This page follows a 91-residue minibinder built against the Ig-like domain of the zebrafish leucine-rich repeat and fibronectin type III domain-containing protein 1-like protein. Every structure and every verdict on binding here is computed, and none has been checked at the bench. Each mutant is made from the best design so far, called the template, and replaces it only if it is predicted to bind tighter.

Target sequence: PPVITRKSPKTFAMEGQPTSLKCKANGDPDPDVHWISPEGRLIANTSRTLSFSNGSLEINITSLKDTGIFTCIASNAAGESTGTVELVVS
Starting design: HREAELERFIDRFVRRALRGASDRELERELERFVRRAWRDFLRDDPRERRDFIINIIRLAREQARRQGASPADRRRTLRIVLRALIRALND

Structure prediction before any mutation:
Amino acid sequence: PPVITRKSPKTFAMEGQPTSLKCKANGDPDPDVHWISPEGRLIANTSRTLSFSNGSLEINITSLKDTGIFTCIASNAAGESTGTVELVVS
Amino acid sequence: HREAELERFIDRFVRRALRGASDRELERELERFVRRAWRDFLRDDPRERRDFIINIIRLAREQARRQGASPADRRRTLRIVLRALIRALND
């Protein structure tokens, strides 16, 4: 099963600026990483947000509404693991 | 109770995916199931929303493996699940 080995600490960002959140997981096979927003929505790749297979979540234009706890899900055929990352936008 | 209902739905969903149901049909079925659950008991609790999403993804991977899905079918199944979740859970 995947093990989350490193993730972003509590992260502070400025409204209107880009922000990156990271969640690195190890596993065999290599896990896929997905992100869930503080509102409980699965994050899709859009022009504003990009979720990368390496575990990065890029927010190109950060909003005050992005403040909250993001959840990363690392999963592969053997199982899944989750972690949380807090983002504070000012 | 509700967990058992979800497990039964996902079991049938994966079985139908492996028997050749179209992606669009499968997306609509899961979307309807998720929207009903969302409306009925998840709409105001982000933690329960998060857990529900995680649980669906887990069950879909487990059922695809248990039912002998090829690597390609496992990827197809997850793609369908993710698309349905995104559509059902947006405004």

In the starting model, helix 3 of the binder supplies most of the contacts and helix 4 the rest. Binder Ile53 and Ile54 pack on a hydrophobic patch that includes target Ile36, Leu42 and Ile73. At one end of helix 3, binder Pro46 and Arg49 meet target Glu39 and Gly40; further along, binder Arg58 pairs with target Glu80 and Arg61 hydrogen-bonds to target Ser75. On helix 4, binder Leu82 packs on target His34 and Ile86 on target Leu42, while the backbone of Leu89 hydrogen-bonds to target Arg41.

The first mutant is I54T/N90W. With I54T/N90W in place, predicted binding falls. In the template, Ile54 packs on target Ile73 and Thr82, while Asn90, in the loop after helix 4, only grazes target Arg41. The model places neither new side chain reliably. Thr is smaller and more polar than Ile, so it probably fills the hydrophobic contact less well, but the share of N90W is unknown. The template stays.

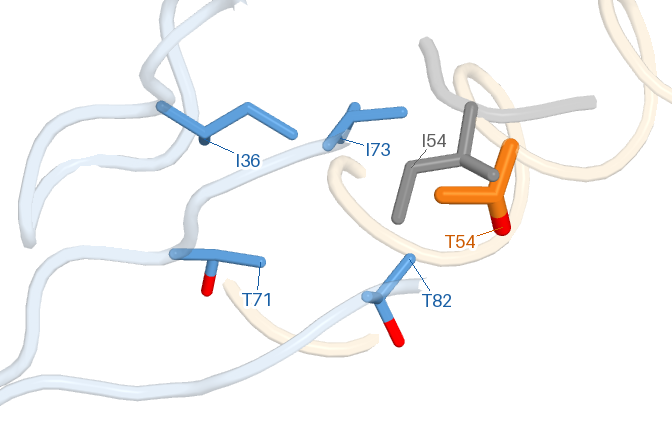
I54T beside target Ile36, Thr71, Ile73 and Thr82; the old side chain is gray, the new one orange and the target's residues blue. Only one of the repeated predictions is pictured each time, with dashes for its possible hydrogen bonds; some don't hold up in repeat predictions, and the text doesn't count them.

Next is P71D/L82R, both on helix 4. The P71D/L82R mutant gains affinity in the prediction. Pro71 has no steady contact, and Asp71 just brushes target Pro29. Leu82 packs on target His34, whereas the Arg82 side chain hydrogen-bonds to the backbone of target Ile43. Nearby, binder Ile57 now packs on His34, and Arg61 packs on target Asn76 and hydrogen-bonds to the backbone of Ala77. A likely benefit is that Arg can form a hydrogen bond that Leu cannot, though the two mutations are not separated. This mutant becomes the template.

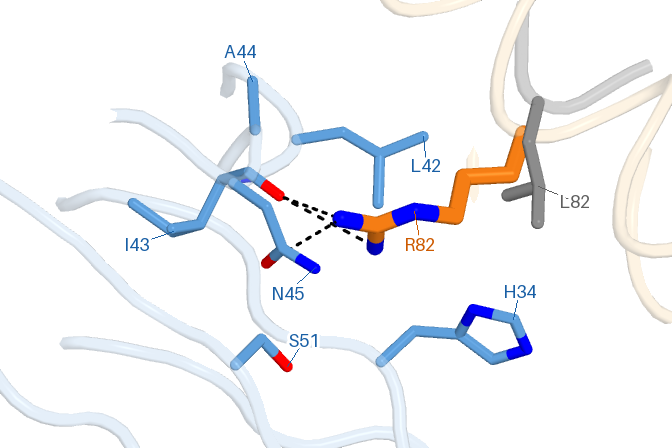
L82R near target His34, Leu42, Ile43, Ala44, Asn45 and Ser51.

R49F/L85V follows. So, R49F/L85V versus the template: the mutant is predicted to bind far weaker. The Arg49 side chain hydrogen-bonds to the backbone of target Glu39 and packs on Gly40, despite sitting close to the like-charged target Arg41. Phe49 keeps only the packing on Gly40. Val85 still packs on target Leu42, as Leu85 does, and binder Asn90 loses its packing on Arg41. The missing hydrogen bond, which Phe cannot make, is a plausible part of the cost. The template stays.

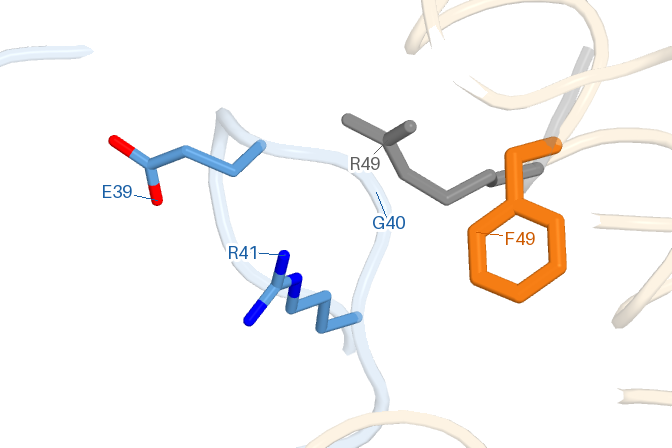
R49F at target Glu39, Gly40 and Arg41.

The next mutant is R50L/R75Y. With R50L/R75Y in place, predicted binding drops sharply. Arg50 on helix 3 packs on target Ile36 and Thr71. Arg75 on helix 4 forms a salt bridge with target Asp32 and hydrogen-bonds to the backbone of Asp30. Neither replacement has a dependable position in the model. Tyr carries no positive charge to pair with Asp32, which probably hurts, but R50L may matter as much. The template is unchanged.

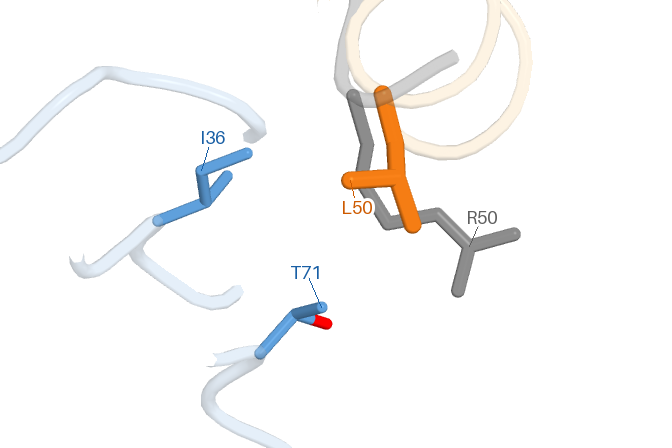
R50L beside target Ile36 and Thr71.

Then comes R49H/I57H, both on helix 3. The R49H/I57H mutant roughly keeps its predicted affinity. His49 still packs on target Gly40 but loses the hydrogen bond to Glu39. His57 only skims target Ser75, where Ile57 packs on His34. Binder Arg82 now packs on target His34 and Leu42 and hydrogen-bonds to His34. Against that, Arg61 loses its packing on Asn76, Arg74 its salt bridge with Asp32, and Arg75 its hydrogen bond to Asp30. Gains and losses may simply offset each other. With no clear gain, the template stays.

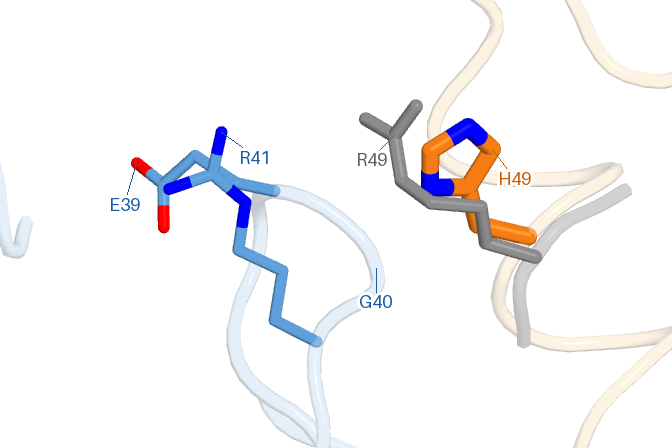
R49H at target Glu39, Gly40 and Arg41.

I54N/I57V is next. So, I54N/I57V versus the template: the mutant is predicted to bind far weaker. Ile54 packs on target Ile73 and Thr82, and Ile57 on target His34; the model gives no trustworthy position for either replacement. Asn is polar where Ile54 meets a largely hydrophobic surface, a likely handicap. Val57 stays hydrophobic but is smaller, and its effect cannot be split off. The template stays.

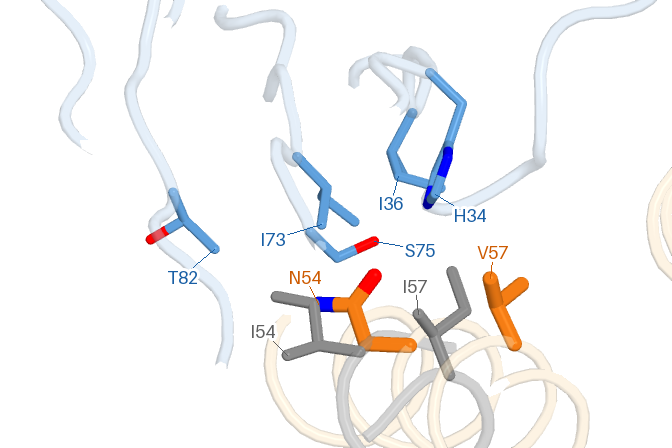
I54N and I57V near target His34, Ile36, Ile73, Ser75 and Thr82.

The following mutant is I53K/N90Q. With I53K/N90Q in place, predicted binding falls steeply. Ile53 packs on target Ile36, Arg41 and Leu42. Asn90 packs on Arg41 and its side chain hydrogen-bonds to the backbone of Leu42. Both contacts become uncertain in the mutant. Lys53 would bring a positive charge to a hydrophobic patch that also holds Arg41, which is probably unfavorable, though N90Q is there too. The template is kept.

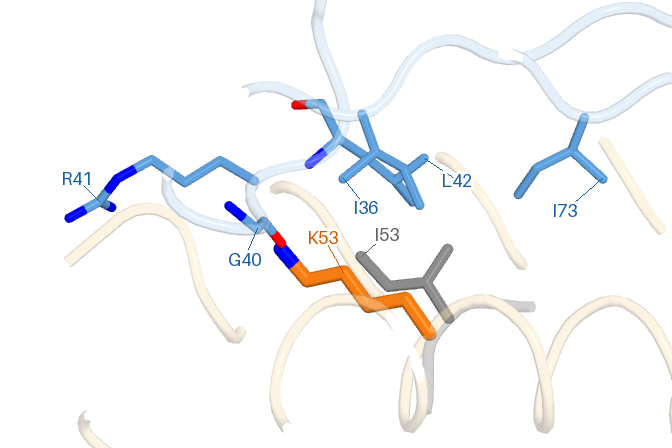
I53K beside target Ile36, Gly40, Arg41, Leu42 and Ile73.

I57H/R65V comes next, again on helix 3. The I57H/R65V mutant gains affinity, by prediction. His57 lightly touches target His34 and Ser75. Val65 packs on target Ala77, which Arg65 hardly reaches. The surrounding changes match those in R49H/I57H: Arg82 gains its contacts with His34 and Leu42, while Arg61, Arg74 and Arg75 lose the same ones as before. A small hydrophobic side chain plausibly suits Ala77, but I57H is not tested alone, so the gain belongs to the pair. This mutant is the new template.

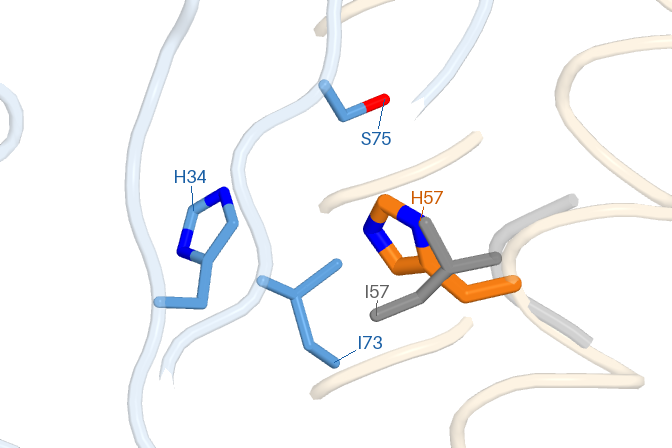
I57H near target His34, Ile73 and Ser75.

Next is P46Q/I86Y. So, P46Q/I86Y versus the template: the mutant is predicted to bind weaker. Gln46 packs on target Glu39 just as Pro46 does. Tyr86 keeps the packing of Ile86 on target Ala44 but loses that on Leu42. Around target Glu80, His57 gains a hydrogen bond while Arg58 loses its packing and Arg61 its salt bridge. Losing that charge pairing may account for some of the drop. The template stays.

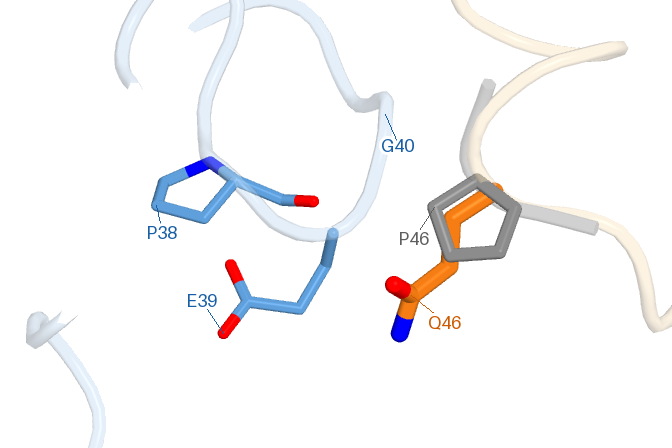
P46Q at target Pro38, Glu39 and Gly40.

R61M/V65L follows. With R61M/V65L in place, predicted binding falls. Arg61 forms a salt bridge with target Glu80, hydrogen-bonds to the backbone of Ala77 and packs on Gly79. Met61 packs on Asn76, Ala77 and Gly79 but, being uncharged, cannot replace the salt bridge, a likely reason for the loss. Leu65 packs on Ala77 as Val65 does. His57 picks up packing and a hydrogen bond at Glu80, while Arg58 loses its packing there. The template is unchanged.

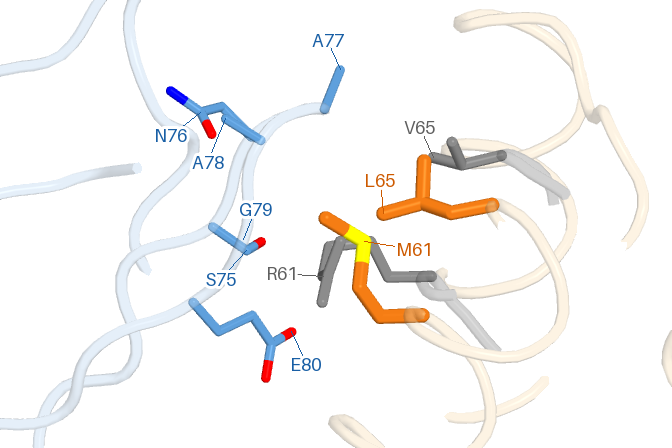
R61M and V65L near target Ser75, Asn76, Ala77, Ala78, Gly79 and Glu80.

Then R28E/R82L is tried. The R28E/R82L mutant loses affinity in the prediction. Residue 28, on helix 2, has no steady contact with the target before or after. Leu82 still packs on target His34 and Leu42, but the hydrogen bond from Arg82 to His34 is gone. That loss is the clearest change at the interface and may explain the result, although the charge reversal at 28 could also contribute. The template stays.

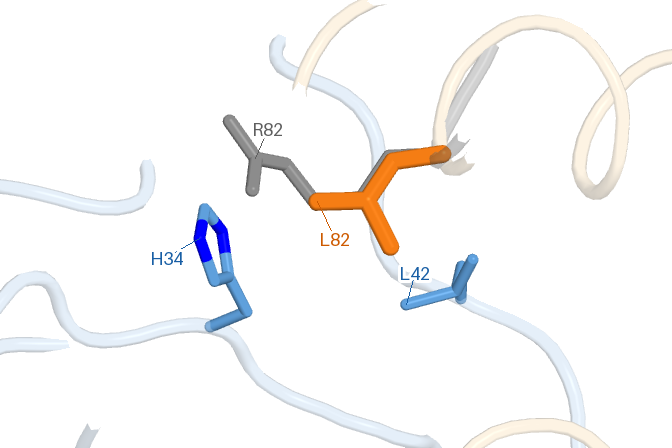
R82L at target His34 and Leu42.

The next mutant is P46K/V65T. So, P46K/V65T versus the template: the two are predicted to bind about equally. Lys46 packs on target Glu39, as Pro46 does. Thr65 gives up the packing of Val65 on Ala77, and its side chain hydrogen-bonds to the backbone of Ala77 instead. One kind of contact probably makes up for the other here. The template is kept.

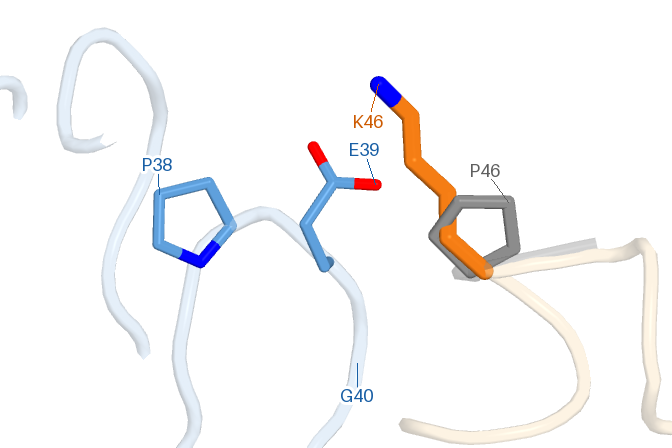
P46K at target Pro38, Glu39 and Gly40.

R58T/L85K is next. With R58T/L85K in place, predicted binding falls a long way. Arg58 packs on target Glu80, and Leu85 on helix 4 packs on target Leu42. The model finds no reliable position for either new residue. Lys85 sets a charge against hydrophobic Leu42, a probable penalty, but the loss of Arg58 beside acidic Glu80 cannot be ruled out as the cause. The template stays.

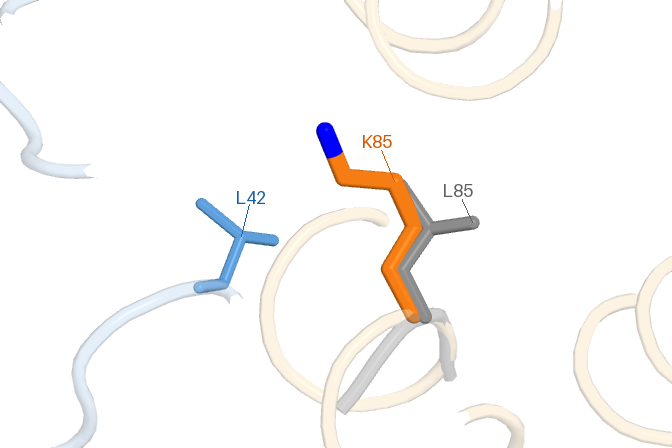
L85K at target Leu42, with the mutant laid onto the earlier design's pose.

The following mutant is R49Q/L78V. The R49Q/L78V mutant loses much of its predicted affinity. Gln49 packs on target Gly40 and hydrogen-bonds to that residue's backbone, not to Glu39's as Arg49 does. Leu78 skims target Ser75, and Val78 skims His34. Arg82 loses its hydrogen bond to His34, yet Arg61 adds packing on Asn76 and Ala77, and Arg74 regains a salt bridge with Asp32. These mixed changes do not explain so large a drop. The template is unchanged.

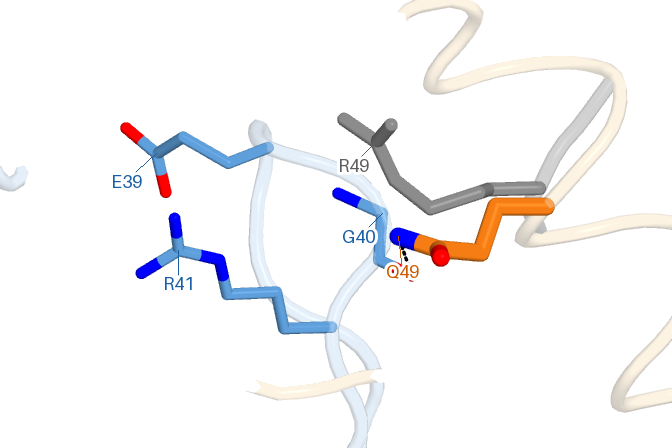
R49Q at target Glu39, Gly40 and Arg41.

R49M/N90H comes next. So, R49M/N90H versus the template: the mutant is predicted to bind far weaker. Arg49 brings its hydrogen bond to the backbone of Glu39 and its packing on Gly40; Asn90 barely meets target Arg41. Neither new side chain is placed with confidence. Met cannot make the hydrogen bond that Arg49 makes, which is a likely part of the loss. The template stays.

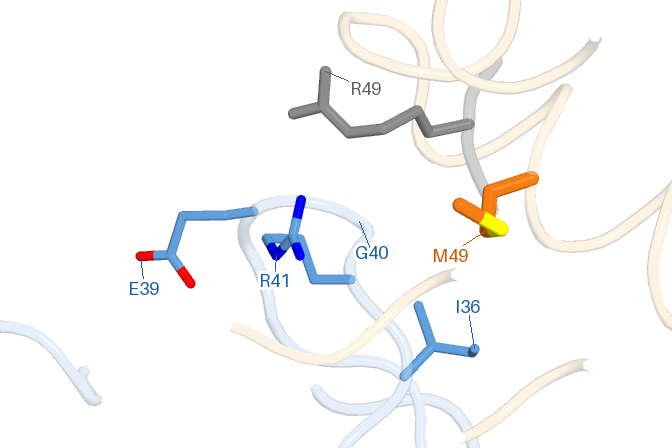
R49M near target Ile36, Glu39, Gly40 and Arg41.

Next is L30F/N90A. With L30F/N90A in place, predicted binding rises. Residue 30, on helix 2, has no steady contact with the target as Leu or as Phe, and Ala90 grazes target Arg41 much as Asn90 does. The contacts do not explain the gain, and the two mutations are not separated. This mutant becomes the template.

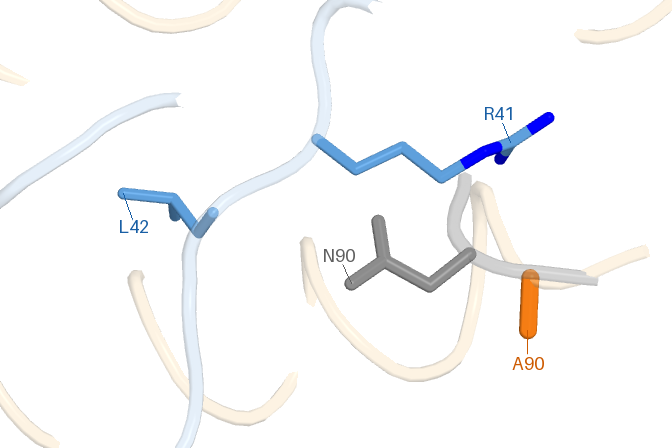
N90A near target Arg41 and Leu42.

That template is the best design overall, and it is predicted to bind far tighter than the starting one. It carries L30F, I57H, R65V, P71D, L82R and N90A.

Final design: HREAELERFIDRFVRRALRGASDRELEREFERFVRRAWRDFLRDDPRERRDFIINIHRLAREQAVRQGASDADRRRTLRIVRRALIRALAD

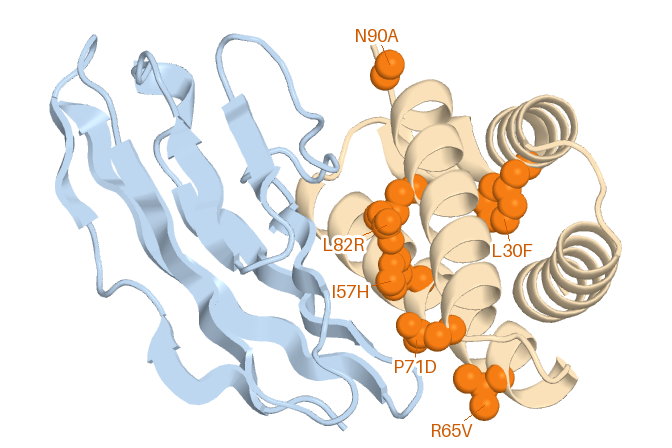
The whole final complex, with the target pale blue, the binder pale orange and the side chains that differ from the start as orange spheres.

What this target wants, as far as the predictions go, is a hydrophobic center with well-placed Arg residues around it. Binder positions 53 and 54 meet target Ile36, Leu42, Ile73 and Thr82, and the predictions favor keeping Ile at both: Lys at 53, and Thr or Asn at 54, each appear only in weaker mutants. Position 85 faces Leu42 and calls for a hydrophobic side chain; Lys there coincides with a large loss. Position 86 also looks best as Ile, with Tyr seen only in a weaker pair.

Arg49 is worth keeping for its hydrogen bond to the backbone of Glu39. Phe, Gln and Met there all come with large losses, and His holds level only alongside I57H. Arg61 suits acidic Glu80, and Arg58 and Arg75, near Glu80 and Asp32, are best left alone, since mutants lacking them fare much worse. Arg82 has support from both directions, gaining when it replaces Leu and losing when Leu returns, though each time with a partner mutation.

Other positions are more forgiving. Position 65, over Ala77, accepts Val or Thr, and position 46 accepts Lys beside Glu39. Position 90 remains unclear, because every change there comes with another. The main things to avoid are polar or charged side chains against the hydrophobic center, and uncharged replacements for the Arg residues that face Glu80 and Asp32.